Changing a nanobody against an MntA antitoxin

The target, a type VII toxin-antitoxin system MntA family adenylyltransferase antitoxin from Spirulina: MIHPIAPNSAILQELPYLKMLILFGSRAKGNPHVNSDWDFAVLYDHELYEQMIQKAQSWEFLKIYMVFSDYFQIPSEKIDIVELERCPPLLAYQIAEYGKLLYEEESGLFEKFRQQVVMSEQELLEERKILRDSLESFLQKRGV

The starting binder, a nanobody: EVQLVESGGGLVQAGGSLRLSCVASGITIGNGLMAWYRQPPGNERDWVATIMKYGTKYADSVKGRFTVSRDNAKNTLYLQMNSLEPEDTATYYCWDYRQNIWGQGTLVTVSS

Predicted starting complex, target first:
């Protein structure tokens, strides 16, 4: 089982741009398969992260996968990462609602994220309706 | 046997467009992390673009001009290159993170 990152851990020294780390997906919900990926959501200091990525000219963005693999003892090829700044709304809602916080640089950062991205009941219901209507249109075209 | 095979390279005029393909065999590319790199003549291999389960990343030099994508039905990774410049001249390689394998490369030459 994955635990929150300890203060002053090596992972924070290796990833100085890391501001928040959240486990989500099946591993966070408690219903994984043996071959399930480990889904992490991250918030970075945008300026520092972009600087390091562009200066590396090679593998700097992949370094994160190796650092997580080493720290959490997870095969690196099983790790998937989403950046919260580029996260689709429905996925952000899932992370906010069902995610497990592993690290936040400042107290309250995760709660601030949750408040900013949590969909209202009406918005969630509308997303479900759009999906239902799309499915019904698809089935109607196939004569079902 | 696991292989990546690039194609679609060639000679193109500056300002033109080209789409590279990287067909995988022996593995299913799925949502796996894959990338494009390029090696200009006489230079080191440079990162171009990465596609991940949850997004894409681009080198600053190609941002806005290049688009990485994939078609899982065809088990193929693509690089759409628009507004090509002579400095884009290079051998382009696709790379699969999970298998740590490279293709053999496809040459792109951009003439002024």
């Amino acid at each position: 089982m994955i635990h929150p990152i300890a203060p002053n851990s090596a992972i924070l020294q290796e990833l100085p741009y890391l501001k928040m780390l959240i486990l989500f997906g099946s591993r966070a919900k408690g219903n994984p398969h043996v071959n399930s990926d480990w889904d992490f959501a991250v918030l970075y200091d945008h300026e520092l992260y972009e600087q390091m990525i562009q200066k590396a000219q090679s593998w700097e963005f992949l370094k994160i996968y190796m650092v997580f693999s080493d720290y959490f003892q997870i095969p690196s090829e099983k790790i998937d990462i989403v950046e919260l700044e580029r996260c689709p709304p429905l996925l952000a809602y899932q992370i906010a609602e069902y995610g497990k916080l592993l690290y936040e640089e400042e107290s309250g950062l995760f709660e601030k994220f949750r408040q900013q991205v949590v969909m209202s009941e009406q918005e969630l219901l509308e997303e479900r309706k759009i999906l239902r209507d799309s499915l019904e249109s698809f089935l109607q075209k196939r004569g079902v | 046997e696991v292989q990546l095979v690039e194609s679609g390279g060639g000679l193109v005029q500056a300002g033109g467009s080209l789409r590279l393909s990287c067909v995988a065999s022996g593995i299913t590319i799925g949502n796996g992390l894959m990338a494009w790199y390029r090696q200009p003549p006489g230079n080191e291999r440079d990162w171009v673009a990465t596609i991940m389960k949850y997004g894409t990343k681009y080198a600053d030099s190609v941002k806005g001009r290049f688009t990485v994508s994939r078609d899982n039905a065809k088990n193929t990774l693509y690089l759409q290159m628009n507004s090509l410049e002579p400095e884009d001249t290079a051998t382009y390689y696709c790379w699969d993170y999970r298998q740590n394998i490279w293709g053999q490369g496809t040459l792109v030459t951009v003439s002024s």

Numbering runs sequentially along each chain, without an antibody scheme. The binder's framework and CDR3 meet a helical target surface including Trp59, Phe61 and Leu62, while CDR2 reaches the target's Asp80, Val82 and Leu91. All structures and binding effects here are computed estimates, untested by experiment. Each mutant is compared with the parent sequence, the best design so far.

1. If we introduce Y54E, should we expect the binder to improve? Prediction: no, expect a decline. In CDR2, the binder's Tyr54 packs against target Phe24, Asp80, Ile81, Val82 and Leu91 and hydrogen-bonds to Asp39. The mutant has no reliable pose. Glutamate probably suits neither the nonpolar neighbors nor the acidic ones.

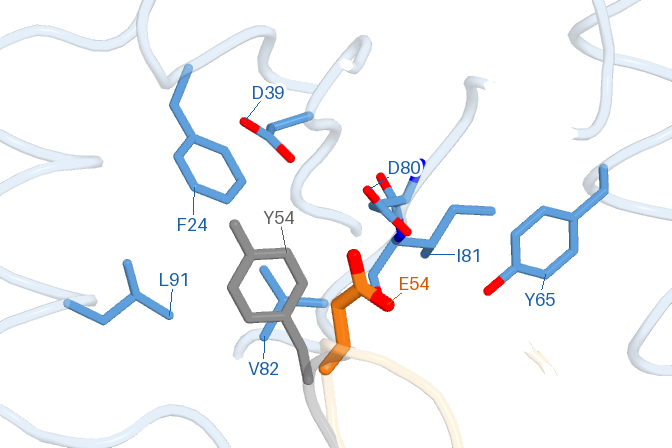
Y54E overlaid on the parent's pose near target Phe24, Asp39 and Asp80, with the old side chain gray, the new orange and target residues blue. These views use one predicted model apiece and draw its polar contacts as dashes; the description keeps to bonds found in a majority of the models.

2. Is A59Y predicted to bind the target more firmly? Prediction: no, about as firmly. The binder's Ala59, in CDR2, grazes target Gln54. Tyrosine packs against it, but binder Tyr54 loses target Ile81. The parent sequence stays.

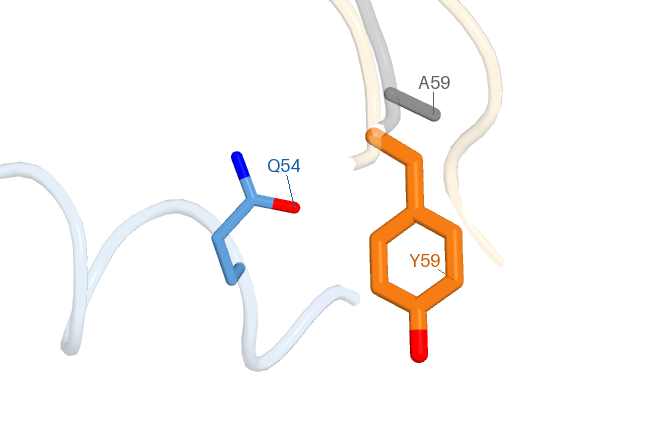
A59Y beside target Gln54.

3. Does Y54I reduce the binder's modeled hold? Prediction: yes, greatly. No dependable pose emerges. Isoleucine is nonpolar, but short and branched, so it probably cannot span the target patch that tyrosine covers.

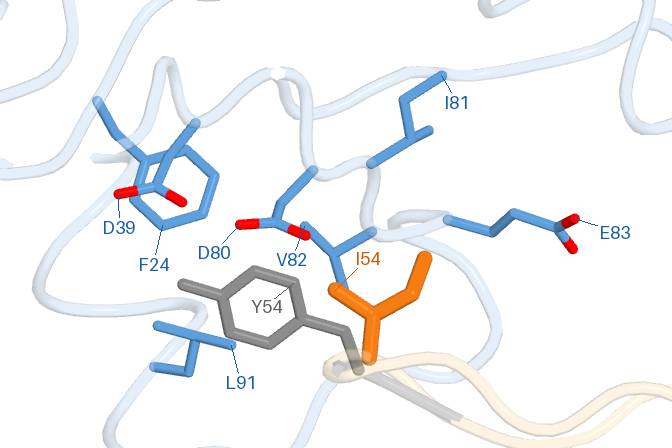
Y54I overlaid on the parent's pose near target Phe24, Val82 and Leu91.

4. Should we expect improvement from Y54R? Prediction: no, expect a steep decline. Arginine could in principle pair with target Asp39 or Asp80, yet the pose becomes uncertain. Length and charge seem poor substitutes for the ring.

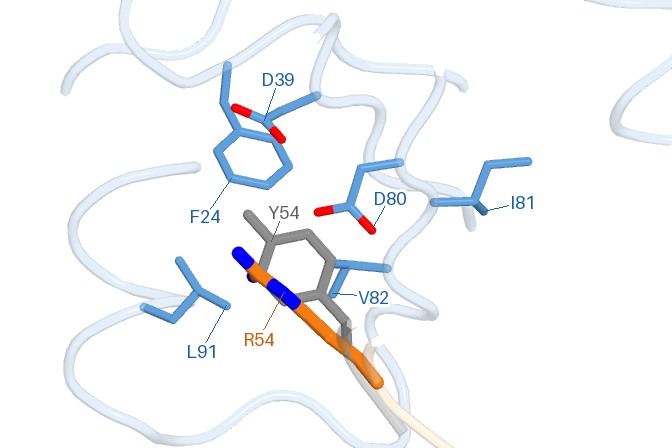
Y54R near target Asp39, Asp80 and Val82.

5. Does A59H make the computed binding firmer? Prediction: no, it is about as firm. Histidine, like alanine, only brushes target Gln54. Binder Lys63 loses its salt bridge to target Glu50, at no evident cost.

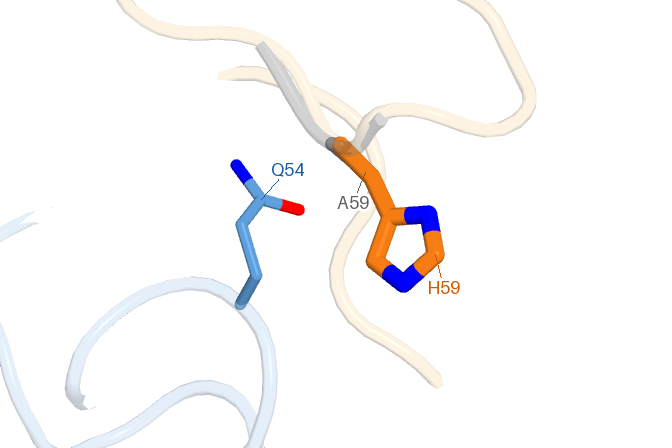
A59H beside target Gln54.

6. Does L33Y weaken the predicted hold? Prediction: yes, the hold is reduced. The binder's Leu33, in CDR1, rests against target Tyr65. With tyrosine the binder cannot be placed confidently, perhaps because the ring is too bulky there.

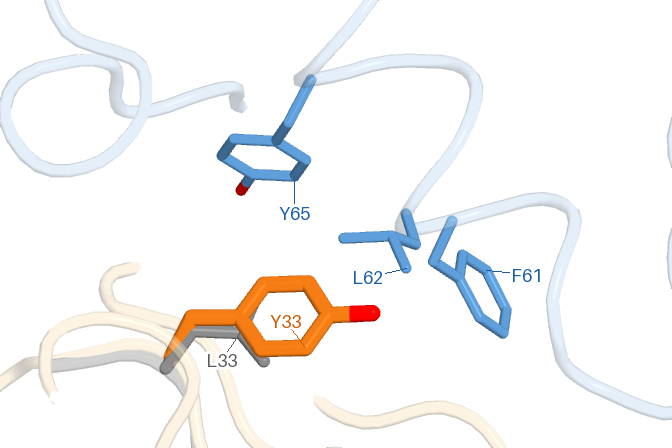
L33Y near target Phe61, Leu62 and Tyr65.

7. With Y97N, should the binder improve? Prediction: no, expect a decline. The binder's Tyr97, in CDR3, packs against target Leu62 and Ser76 and hydrogen-bonds to the serine. The mutant lacks a trustworthy pose; small, polar asparagine probably covers Leu62 poorly.

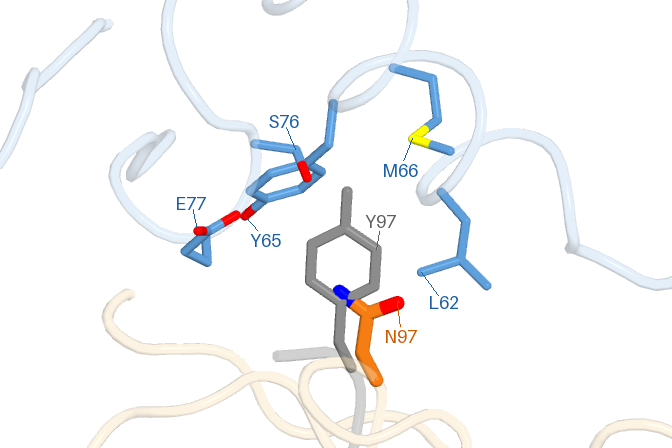
Y97N near target Leu62 and Ser76.

8. Is the target expected to be bound more firmly with K53Y? Prediction: no, less firmly. The binder's Lys53, in CDR2, forms salt bridges with target Asp37, Asp39 and Asp80. Neutral tyrosine cannot replace these, which may explain why no convincing pose is found.

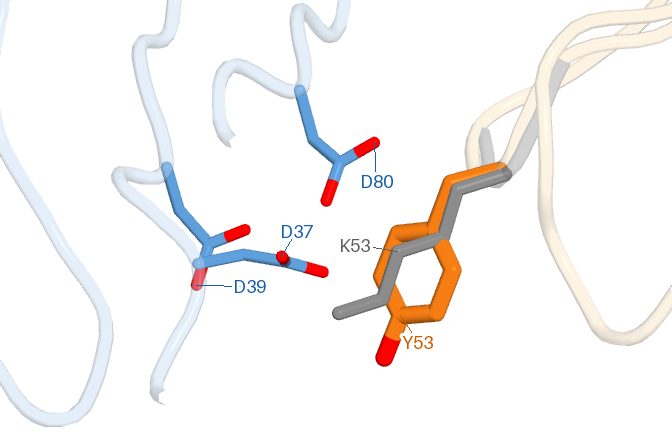
K53Y overlaid on the parent's pose near target Asp37, Asp39 and Asp80.

9. Does Y54L loosen the modeled grip? Prediction: yes, severely. The pose is again unreliable. Leucine lacks tyrosine's flat ring and hydroxyl, and nonpolar character alone appears insufficient against target Phe24, Val82 and Leu91.

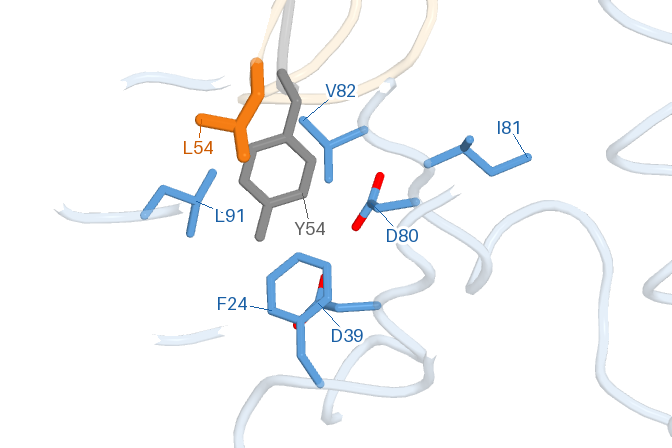
Y54L overlaid on the parent's pose near target Phe24, Val82 and Leu91.

10. If we introduce Y97H, should we expect improvement? Prediction: no, expect no meaningful change. Histidine trades target Leu62 and Ser76 for packing on Tyr65. Binder Tyr54 gains target Pro88 and loses Phe24, while binder Lys53 loses its bridge to target Asp39. The starting design remains the parent sequence.

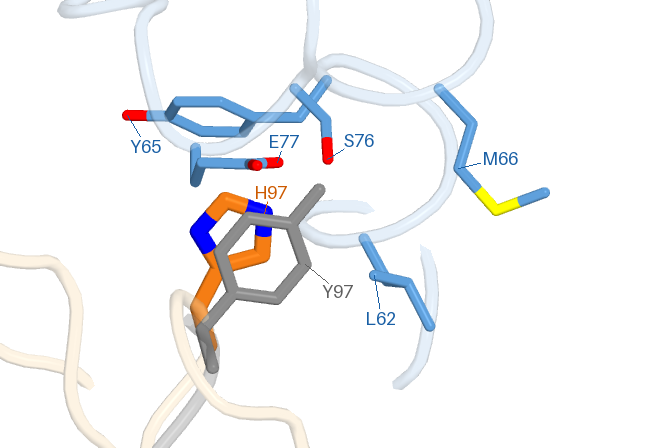
Y97H near target Leu62, Tyr65 and Ser76.

11. Is A59Y+Y97L predicted to bind more firmly? Prediction: yes, more firmly. Binder Leu97 gives up target Ser76 and packs against Leu62 and Tyr65, while binder Tyr59 only skims target Gln54. Binder Met52 gains target Glu83, and binder Tyr54 gains target Arg86 and Pro88, although binder Lys53 loses its bridges to target Asp39 and Asp80. Since A59Y alone is neutral, leucine's nonpolar fit probably supplies the gain, perhaps with help from Tyr59. Both changes enter the parent sequence.

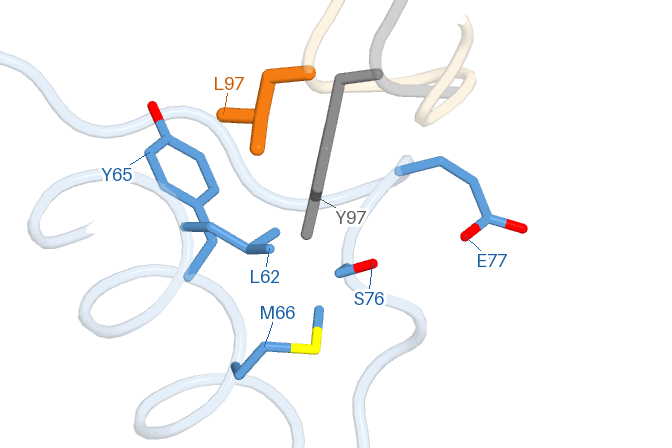
Y97L near target Leu62 and Tyr65.

12. Does Y54R reduce this new parent's predicted hold? Prediction: yes, greatly. Binder Tyr54 now lies against target Val82, Arg86, Pro88 and Leu91. Arginine again yields no reliable pose, suggesting that this patch also favors the ring.

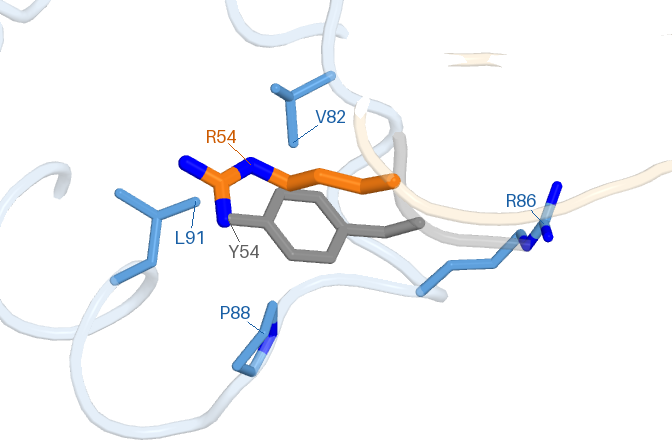
Y54R near target Val82, Arg86, Pro88 and Leu91.

13. Should we expect T56V to improve the binder? Prediction: yes, improvement is expected. At this CDR2 position, threonine and valine both hardly reach target Arg86, so direct contacts do not explain the gain. Elsewhere, binder Tyr37 gains a hydrogen bond to target Gln57, and binder Trp47 and Thr50 to target Ser58. Binder Lys57 loses target Glu83, and binder Leu97 loses target Tyr65. T56V is carried forward.

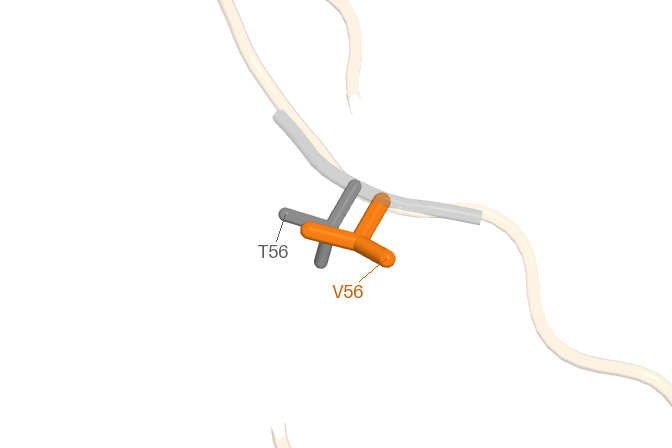
T56V, with no target residue close enough to draw.

14. Does M52Q+Y59A make the computed binding firmer? Prediction: no, far less firm. The binder's Met52, in CDR2, packs against target Phe61 and Glu83; glutamine instead hydrogen-bonds to target Tyr65 and the Ile81 backbone. Binder position 59 still just grazes target Gln54, and binder Tyr54 loses target Arg86 and Pro88. Lost nonpolar packing is a plausible cause, but the two changes are not separated.

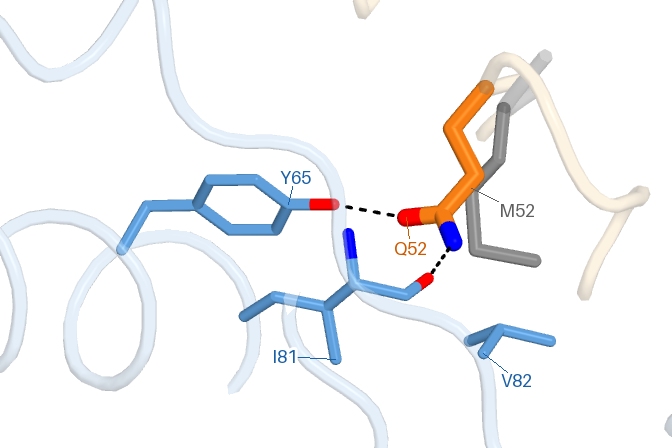
M52Q near target Tyr65, Ile81 and Val82, with the old binder overlaid on the new pose.

15. Does L33T+G55A weaken the modeled hold? Prediction: yes, sharply. Binder Leu33 packs against target Phe61 and Tyr65, whereas threonine scarcely reaches Tyr65. In CDR2, binder Ala55 presses on target Arg86, which glycine only brushes, and binder Met52 loses target Glu83. Either reduced packing or a less flexible loop could be responsible.

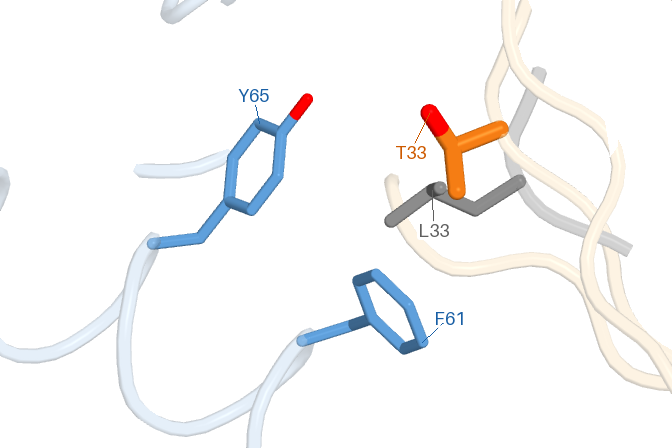
L33T near target Phe61 and Tyr65.

16. If we introduce M52L, should the binder improve? Prediction: yes, improvement is expected. Leucine keeps methionine's packing on target Phe61 but leaves Glu83, and binder Lys57 switches its salt bridge from target Glu50 to Glu83. The more compact side chain may suit the ring while freeing that acid. M52L joins the parent sequence.

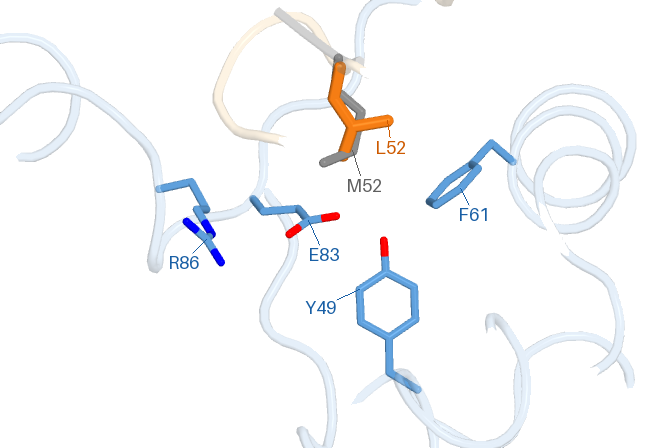
M52L near target Phe61 and Glu83.

17. Is Y59W predicted to leave the target bound more firmly? Prediction: no, less firmly. Tryptophan packs against target Gln54, which tyrosine only skims, but binder Tyr54 loses target Cys87. The extra bulk may shift CDR2 unfavorably, and the change is dropped.

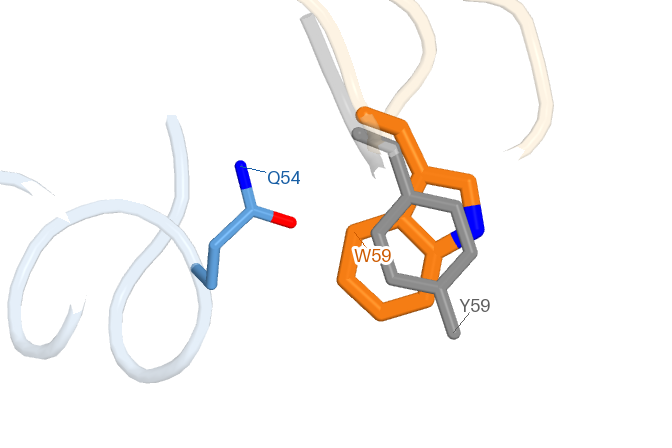
Y59W beside target Gln54.

The best design carries M52L+T56V+A59Y+Y97L. It is predicted to bind far better than the start, with a confidently modeled interface.

Final sequence: EVQLVESGGGLVQAGGSLRLSCVASGITIGNGLMAWYRQPPGNERDWVATILKYGVKYYDSVKGRFTVSRDNAKNTLYLQMNSLEPEDTATYYCWDLRQNIWGQGTLVTVSS

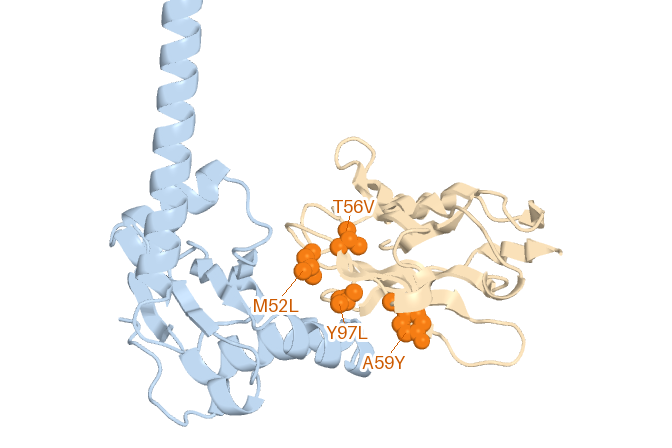
The final complex, with the target pale blue, the binder pale orange and side chains that differ from the start as orange spheres.

What does this target want from a binder? The predictions favor tyrosine at binder position 54, against target Val82, Arg86, Cys87, Pro88 and Leu91, and lysine at 53, which pairs with target Asp80 in the final model. They favor leucines at binder positions 33, 52 and 97, covering target Tyr65, Phe61 and Leu62 respectively. Valine is preferred at binder position 56, apparently indirectly, while 59 tolerates alanine, histidine or tyrosine. Binder Tyr37, Trp47, Thr50 and Trp95 meet the target's Gln57 to Leu62 stretch, and binder Lys57 pairs with target Glu83, though none is varied here.

In the binder, the predictions argue against charged or aliphatic replacements for Tyr54, tyrosine at 33 or 53, asparagine at 97 and tryptophan at 59. M52Q+Y59A and L33T+G55A are disfavored as pairs.